Side-chain changes in a minibinder against a DUF4031 protein

The target is a bacterial DUF4031 domain-containing protein, and the sequence used here may represent a single domain of it. The binding site draws on helices, strands and loops, and mixes aromatic, aliphatic and charged side chains.

Target sequence: MAVLIDPPRWPAWGTVFAHLVSDVSLDELHAFASANGVPRAAFDLDHYDVPERLYDALVAAGAEPVRETELIRRLIASGLRVRAVDRR

Starting minibinder, 79 residues: SERELRRALAEAIREAAREKGINLSDRSVRRIVRKAIERIKREGDVDFGFVLARDDDGRPILVERYNVDGKIWVWIKRR

Co-folded model of the target and the binder:
Amino acid sequence: MAVLIDPPRWPAWGTVFAHLVSDVSLDELHAFASANGVPRAAFDLDHYDVPERLYDALVAAGAEPVRETELIRRLIASGLRVRAVDRR
Amino acid sequence: SERELRRALAEAIREAAREKGINLSDRSVRRIVRKAIERIKREGDVDFGFVLARDDDGRPILVERYNVDGKIWVWIKRR
Repeated sequence: MAVLIDPPRWPAWGTVFAHLVSDVSLDELHAFASANGVPRAAFDLDHYDVPERLYDALVAAGAEPVRETELIRRLIASGLRVRAVDRR
Repeated sequence: SERELRRALAEAIREAAREKGINLSDRSVRRIVRKAIERIKREGDVDFGFVLARDDDGRPILVERYNVDGKIWVWIKRR
């Protein structure tokens, strides 16, 4: 059971962002995000976009740091990745 | 091959645009794919990367790509 985070390197609004996912459930992800000050507006179908300034706190709260491709691999394997065909 | 990679990128970009309701013409998709290929060649980062682009409404977007187990996955962020 894990909330996962990749390195903050995706550019936006003058900073870099990381992705925050769960490989178990969206309920776990939403609970973790809420408990750690990540606004729901940062949620994007199957992940949160989190700014670099929050990275260390999220890891300290229990998010598992993984490489970028490992994050996507585990999201896909969990079945939580949202695809266009699934959203109609 | 590069031809297969271009096709996979285009398909993934179109799917991601549909997920987000982002309007991208075929011309815009081809332009984004060309930029992605150029970055892969220049930087050697086949596993993941990004392209800054604009949608057909002129709004800035970030196209994030991943190569996972030989398959291309894309997230598009509206900025």

The site includes target R9 to W13, H19, D44 to D49, a helical stretch from E68 to I76, and a segment from R81 to R87. All structures here are modeled, and every effect on binding is predicted from them, not measured. Each trial is compared with the parent sequence, the best design so far, and its changes are carried forward only where stated.

1. Binder W75, on strand 3, rests against target H19, H47, I72 and L75. What does W75S do? Prediction: It is strongly disfavored by the calculation. Serine makes no lasting contact with the target, and binder E64 also loses its packing against target W10. The indole probably fills a space among the histidines and aliphatic residues that a small hydroxyl side chain leaves empty.

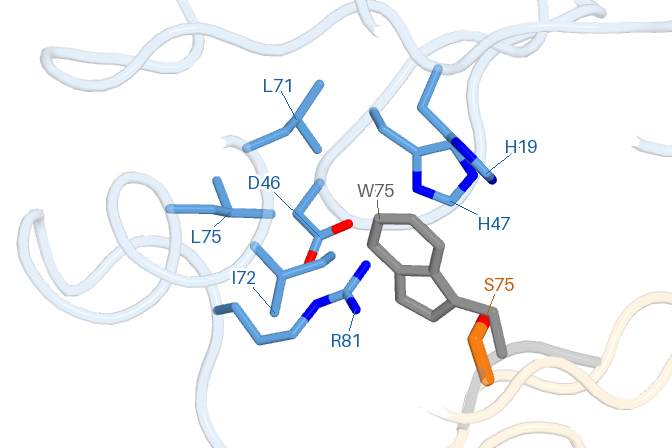
W75S is shown with target H19, H47, I72 and L75, with the old side chain in gray, the new one in orange and target residues in blue. Only one of the repeated predictions is pictured each time, with dashes for its possible hydrogen bonds; some don't hold up in repeat predictions, and the text doesn't count them.

2. Binder F50, on strand 1, lies against target W10 and P11. How does F50R fare? Prediction: Predicted affinity decreases. The arginine touches target R9 and W10 and forms a salt bridge with E68, but gives up P11. The ion pair apparently does not make up for losing a flat, nonpolar ring beside tryptophan and proline.

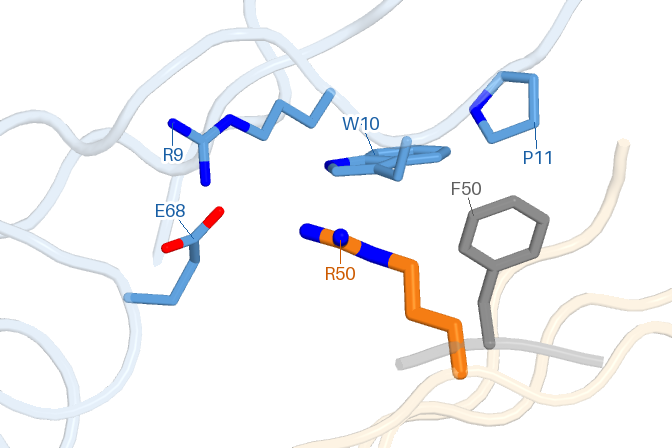
F50R is shown with target R9, W10, P11 and E68.

3. Binder F48 contacts target R9, W10 and E68, binder L62 contacts target W10 and P11, and binder W75 sits among target H19, H47, I72 and L75. What follows from combining F48L, L62P and W75F? Prediction: There is a large predicted loss. The binder cannot be placed reliably, so its new contacts are unknown. Proline may disrupt strand 2 because it lacks a backbone NH, and the other changes remove aromatic surface, but their effects cannot be separated.

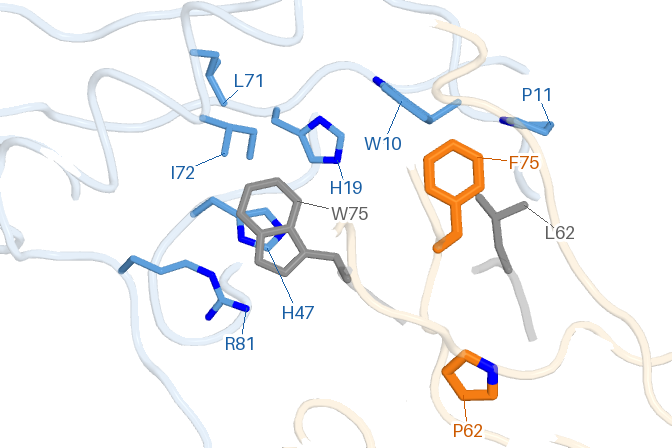
W75F and L62P are laid onto the parent's pose, near target W10, P11, H19, H47 and I72.

4. Binder W73, on strand 3, contacts target I76, R81 and R83. Binder G49 only grazes target W10, and binder R59 has no regular partner on the target. What is the effect of G49V, R59E and W73Y? Prediction: The set is predicted to destabilize the complex. Binder Y73 touches target I72 and I76 but neither arginine, while binder V49 and E59 make no sustained contact. The smaller ring may be unable to span the helix and the arginines, though the other changes could also matter.

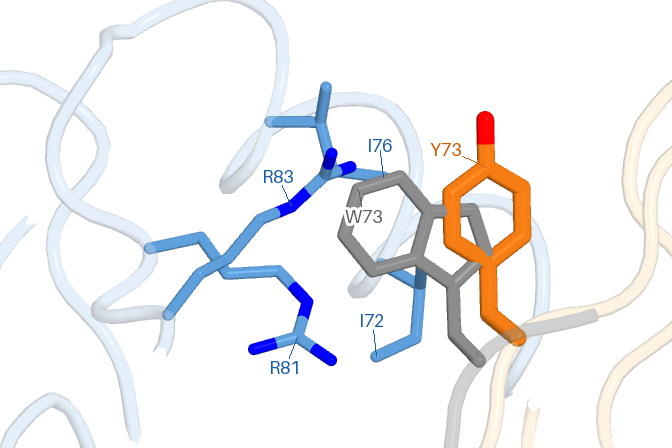
W73Y is shown with target I72, I76, R81 and R83.

5. W75N places an amide where the binder's indole meets target H19, H47, I72 and L75. How does the complex respond? Prediction: Predicted affinity decreases sharply. Asparagine only brushes target D44 and H47. As with serine, the likely problem is that a short polar group cannot replace a broad buried surface.

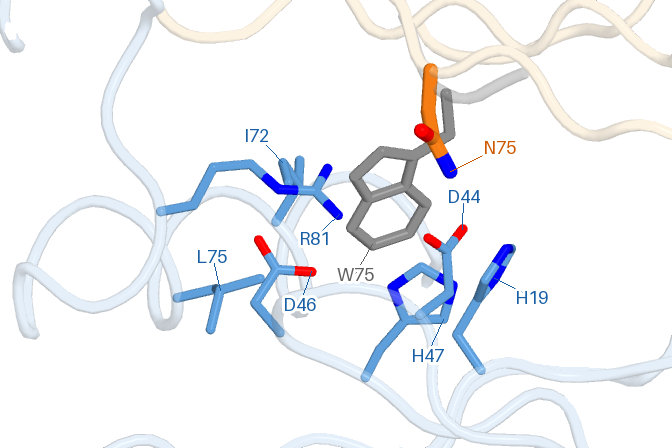
W75N is shown with target H19, D44, H47, I72 and L75.

6. Binder F48, on strand 1, touches target R9, W10 and E68, and binder W75 touches target H19, H47, I72 and L75. What do F48M and W75S do together? Prediction: The pair is strongly disfavored by the calculation. Methionine retains target W10 and E68, while serine again finds no partner. W75S alone gives a large predicted loss, so this trial says little about methionine.

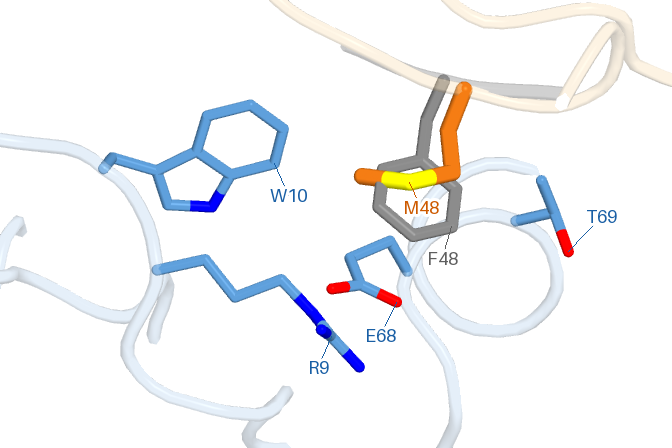
F48M is shown with target R9, W10, E68 and T69.

7. Binder E15, on helix 1, pairs with target R83. Binder F48 contacts target R9, W10 and E68, and binder Y66, on strand 2, contacts target W10, E68 and I72. What results from E15D, F48Y and Y66F? Prediction: Predicted affinity increases, and this variant becomes the parent sequence. Binder D15 keeps the salt bridge. Both rings leave target W10 but stay on E68, and the phenylalanine also retains I72. Elsewhere, binder W75 adds a contact with target R81. The changes in effect move a hydroxyl from one ring to the other, perhaps to where it is more easily solvated, but the contacts do not clearly explain the gain and no single change can be credited.

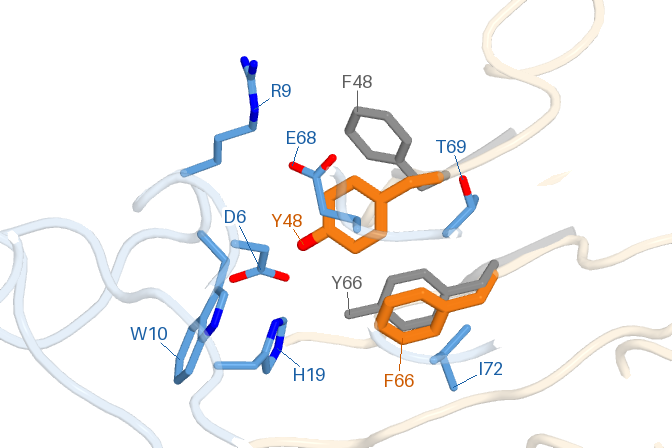
Y66F and F48Y are shown with target R9, W10, E68 and I72.

8. Binder L52, on strand 1, has no persistent contact with the target. Does L52E matter? Prediction: Predicted affinity is essentially unchanged, and the parent sequence stays. The glutamate just reaches target P11. This position probably lies at the rim, where a charge can remain in water at little cost or benefit.

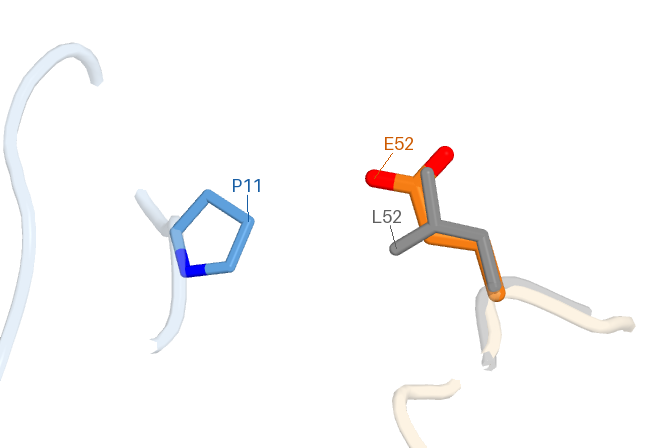
L52E is shown with target P11.

9. Binder K20 forms a salt bridge with target D44. Binder E64 lies against target W10 and hydrogen-bonds to H19, while binder K71 has no consistent target partner. What happens with K20Y, E64F and K71M? Prediction: The combination gives a large predicted loss. No dependable bound arrangement emerges, so contacts cannot explain it. One possibility is the loss of polar pairing, since tyrosine cannot form lysine's salt bridge and phenylalanine cannot replace glutamate's hydrogen bond.

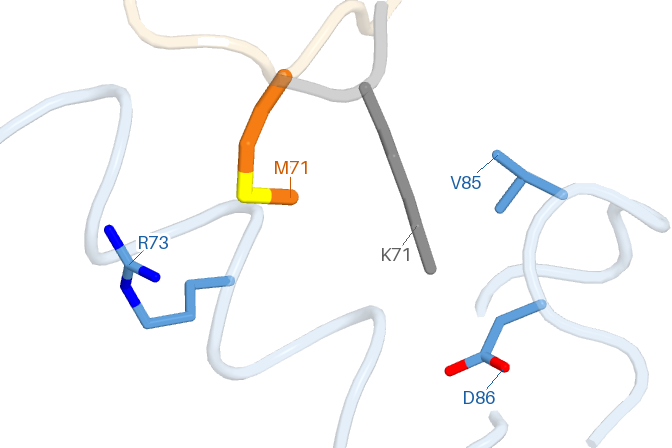
K71M is laid onto the parent's pose, near target R73, V85 and D86.

10. The binder's C-terminal R79 hydrogen-bonds to the backbone of target P11 in the parent sequence. What does R79M do? Prediction: It is favored by the calculation and joins the parent sequence. Methionine settles against target A12, and binder V68 picks up a contact with target I72. A flexible nonpolar chain plausibly suits the alanine methyl group and costs less to remove from water than arginine.

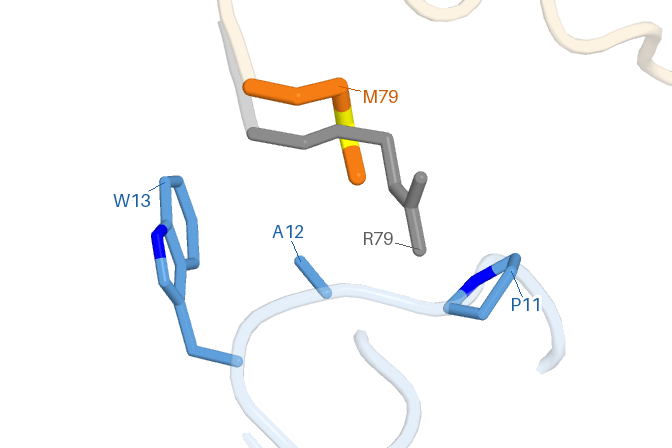
R79M is shown with target P11, A12 and W13.

11. Binder D15 now only skims target R83, binder Y48 contacts target R9 and E68, and binder L62 covers target W10 and P11. How do D15E, Y48L and L62A fare? Prediction: They are predicted to destabilize the complex greatly. The glutamate makes only marginal contact, the leucine shifts to target W10, and the alanine reaches neither W10 nor P11. Binder D47 also comes close to the like-charged target E68. Lost packing and added repulsion are plausible causes, though the share of each change is unknown.

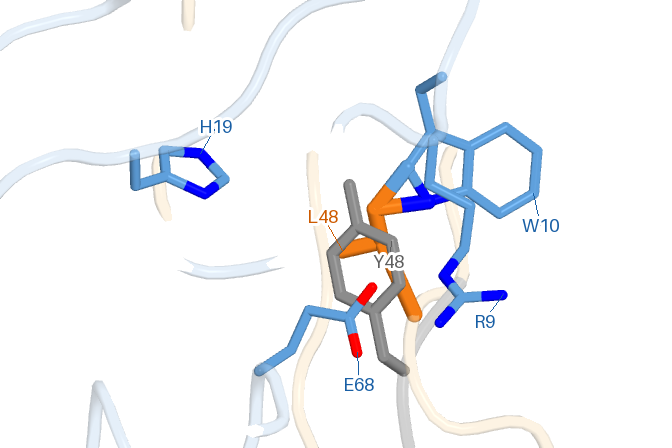
Y48L is shown with target R9, W10, H19 and E68.

12. Binder W75 still contacts target H19, H47, I72 and L75. What does W75S do in the present parent sequence? Prediction: Predicted affinity again decreases steeply. Serine does not engage the target, and binder L62 loses target P11. The changes adopted so far apparently do not reduce the reliance on this indole.

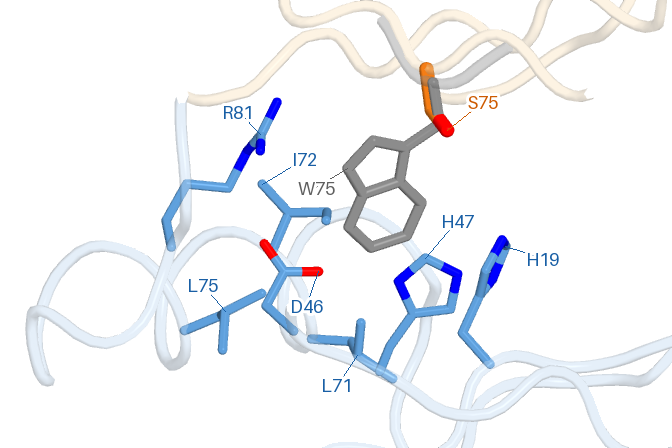
W75S is shown with target H19, H47, I72, L75 and R81.

13. Binder E19, on helix 1, forms a salt bridge with target R81 and lies along R83 and A84. What is the effect of E19D? Prediction: The calculation finds little difference, so the parent sequence is retained. Aspartate loses the salt bridge but keeps the other contacts and hydrogen-bonds to the backbone of target A84. One polar interaction may compensate for the other.

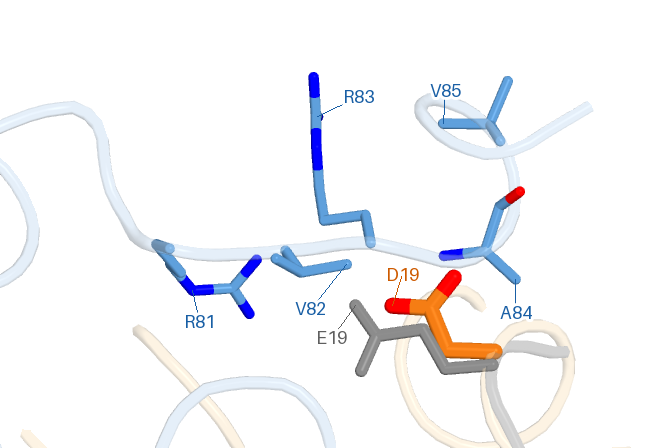
E19D is shown with target R81, R83 and A84.

14. Binder Y48 contacts target R9 and E68, binder F50 contacts target W10 and P11, and binder D69, in a loop, pairs with target R73. What follows from Y48A, F50Y and D69G? Prediction: The result is a predicted loss. Alanine scarcely reaches target E68, tyrosine keeps only P11, and the salt bridge to R73 disappears. Each change removes an interaction, so any of them could contribute.

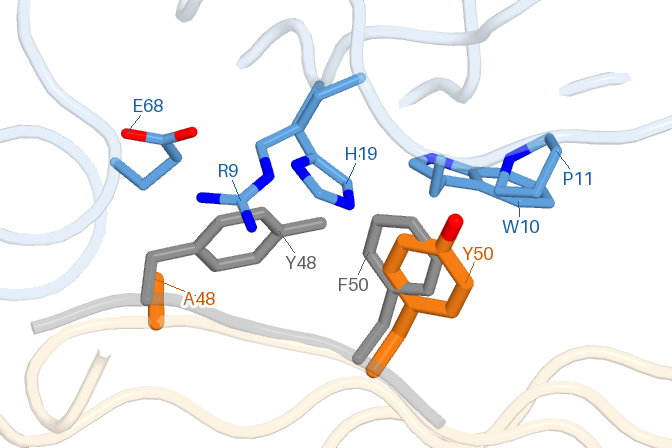
F50Y and Y48A are shown with target R9, W10, P11 and E68.

15. E19W puts an indole where the binder's glutamate meets target R81, R83 and A84. How does it compare with the parent sequence? Prediction: It is disfavored by the calculation. Tryptophan spreads over target L45, R81, A84 and R87, with no salt bridge. E19D loses that bridge without penalty, so a likelier explanation is that this arginine-rich segment prefers an acidic hydrogen-bond acceptor to a bulky ring.

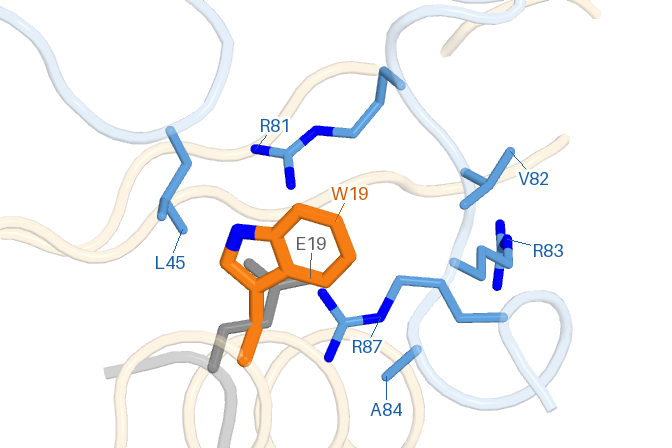
E19W is shown with target L45, R81, R83, A84 and R87.

16. Binder D47, in a loop, touches target T69, and binder E64, on strand 2, contacts target W10 and hydrogen-bonds to H19. What do D47Q and E64Y do? Prediction: There is a large predicted loss. Glutamine keeps only slight contact with target T69. Tyrosine lies against target W10 and H19, but its hydrogen bond goes to W10, and binder L62 loses target P11. The ring may crowd a place suited to a carboxylate. That would fit trial 9, although neither trial isolates position 64.

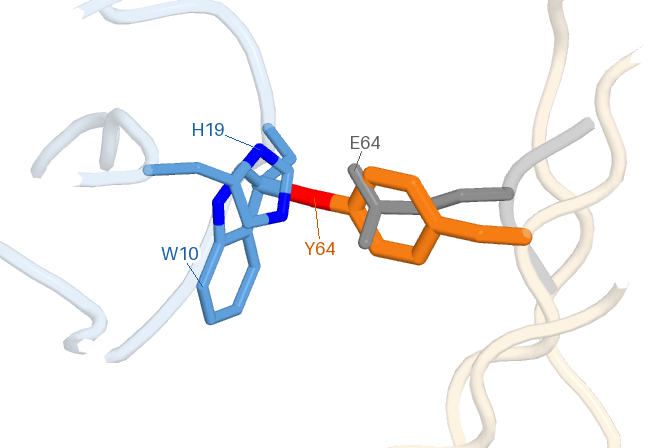
E64Y is shown with target W10 and H19.

17. Binder E19 and K20 form salt bridges with target R81 and D44, respectively, and binder Y48 contacts target R9 and E68. What results from E19Q, K20H and Y48D? Prediction: The set is predicted to destabilize the complex strongly. Both salt bridges become hydrogen bonds. Binder D48 pairs with target R9 but also sits beside the negative E68. Weaker pairing, repulsion and the missing ring probably outweigh the new salt bridge.

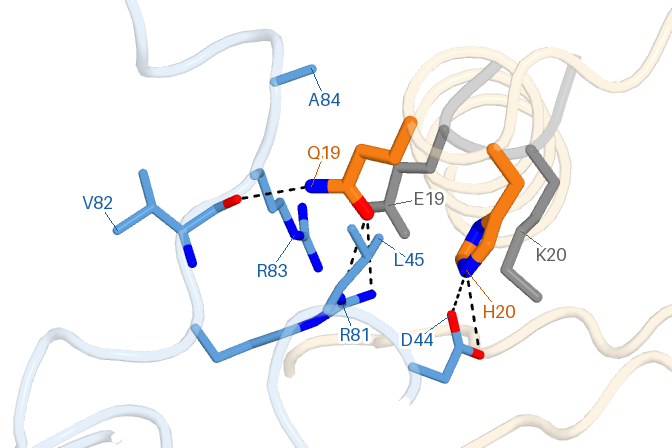
E19Q and K20H are shown with target D44, L45, R81, V82 and A84.

18. Binder N67, on strand 2, lightly contacts target T69, and binder V74, on strand 3, lightly contacts target R81. What is the effect of N67L and V74A? Prediction: The pair gives a predicted gain and is carried forward. Leucine still only grazes target T69, while binder A74 makes a backbone hydrogen bond to target R81. Binder D15 gains packing against target R83 and A84 and a hydrogen bond to the A84 backbone. The benefit may be indirect, through closer seating of strand 3 and helix 1, and cannot be assigned to either change.

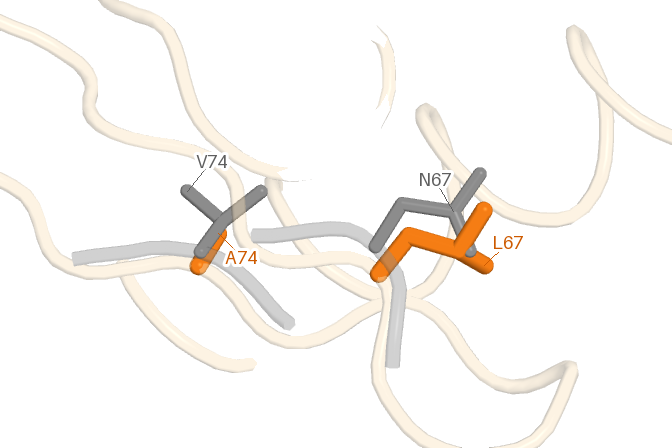
V74A and N67L are shown in close-up, with no target residue near enough to be drawn.

The design from trial 18 is the best overall. It carries E15D, F48Y, Y66F, N67L, V74A and R79M, has a confidently modeled interface, and shows a large predicted gain over the start.

Final sequence: SERELRRALAEAIRDAAREKGINLSDRSVRRIVRKAIERIKREGDVDYGFVLARDDDGRPILVERFLVDGKIWAWIKRM

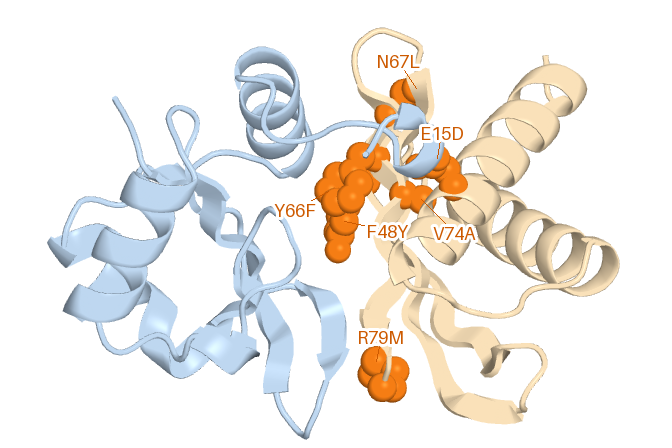
The whole final complex is shown with the target in pale blue, the binder in pale orange and the side chains that differ from the start as orange spheres.

The predictions most clearly favor tryptophan at binder position 75, against target H19, H47, I72 and L75, where small polar replacements bring large predicted losses. They also prefer phenylalanine to arginine at binder position 50, beside target W10 and P11. With less certainty, because the evidence comes from combined changes, they favor binder L62 on that same patch, binder W73 across target I76, R81 and R83, and rings at binder positions 48 and 66 near target E68, with tyrosine and phenylalanine, respectively, in the best design.

Around this core, the calculation favors an acidic residue at binder position 19, with either length tolerated. The best model also places binder D15 by target R83 and A84, and pairs binder K20 with target D44, binder E64 with target H19, and binder D69 with target R73. Binder K77 bridges target D44 and D49 but is untested. Methionine is favored at binder position 79, and binder L67 and A74 are favored as a pair.

The predictions argue against shrinking the large interface side chains or putting a bulky ring at binder position 19. More tentatively, they argue against a ring at binder position 64, an acid at 48 and a proline in strand 2. On this target, a new salt bridge gained at the expense of aromatic packing accompanies a predicted loss in the trials that make the exchange.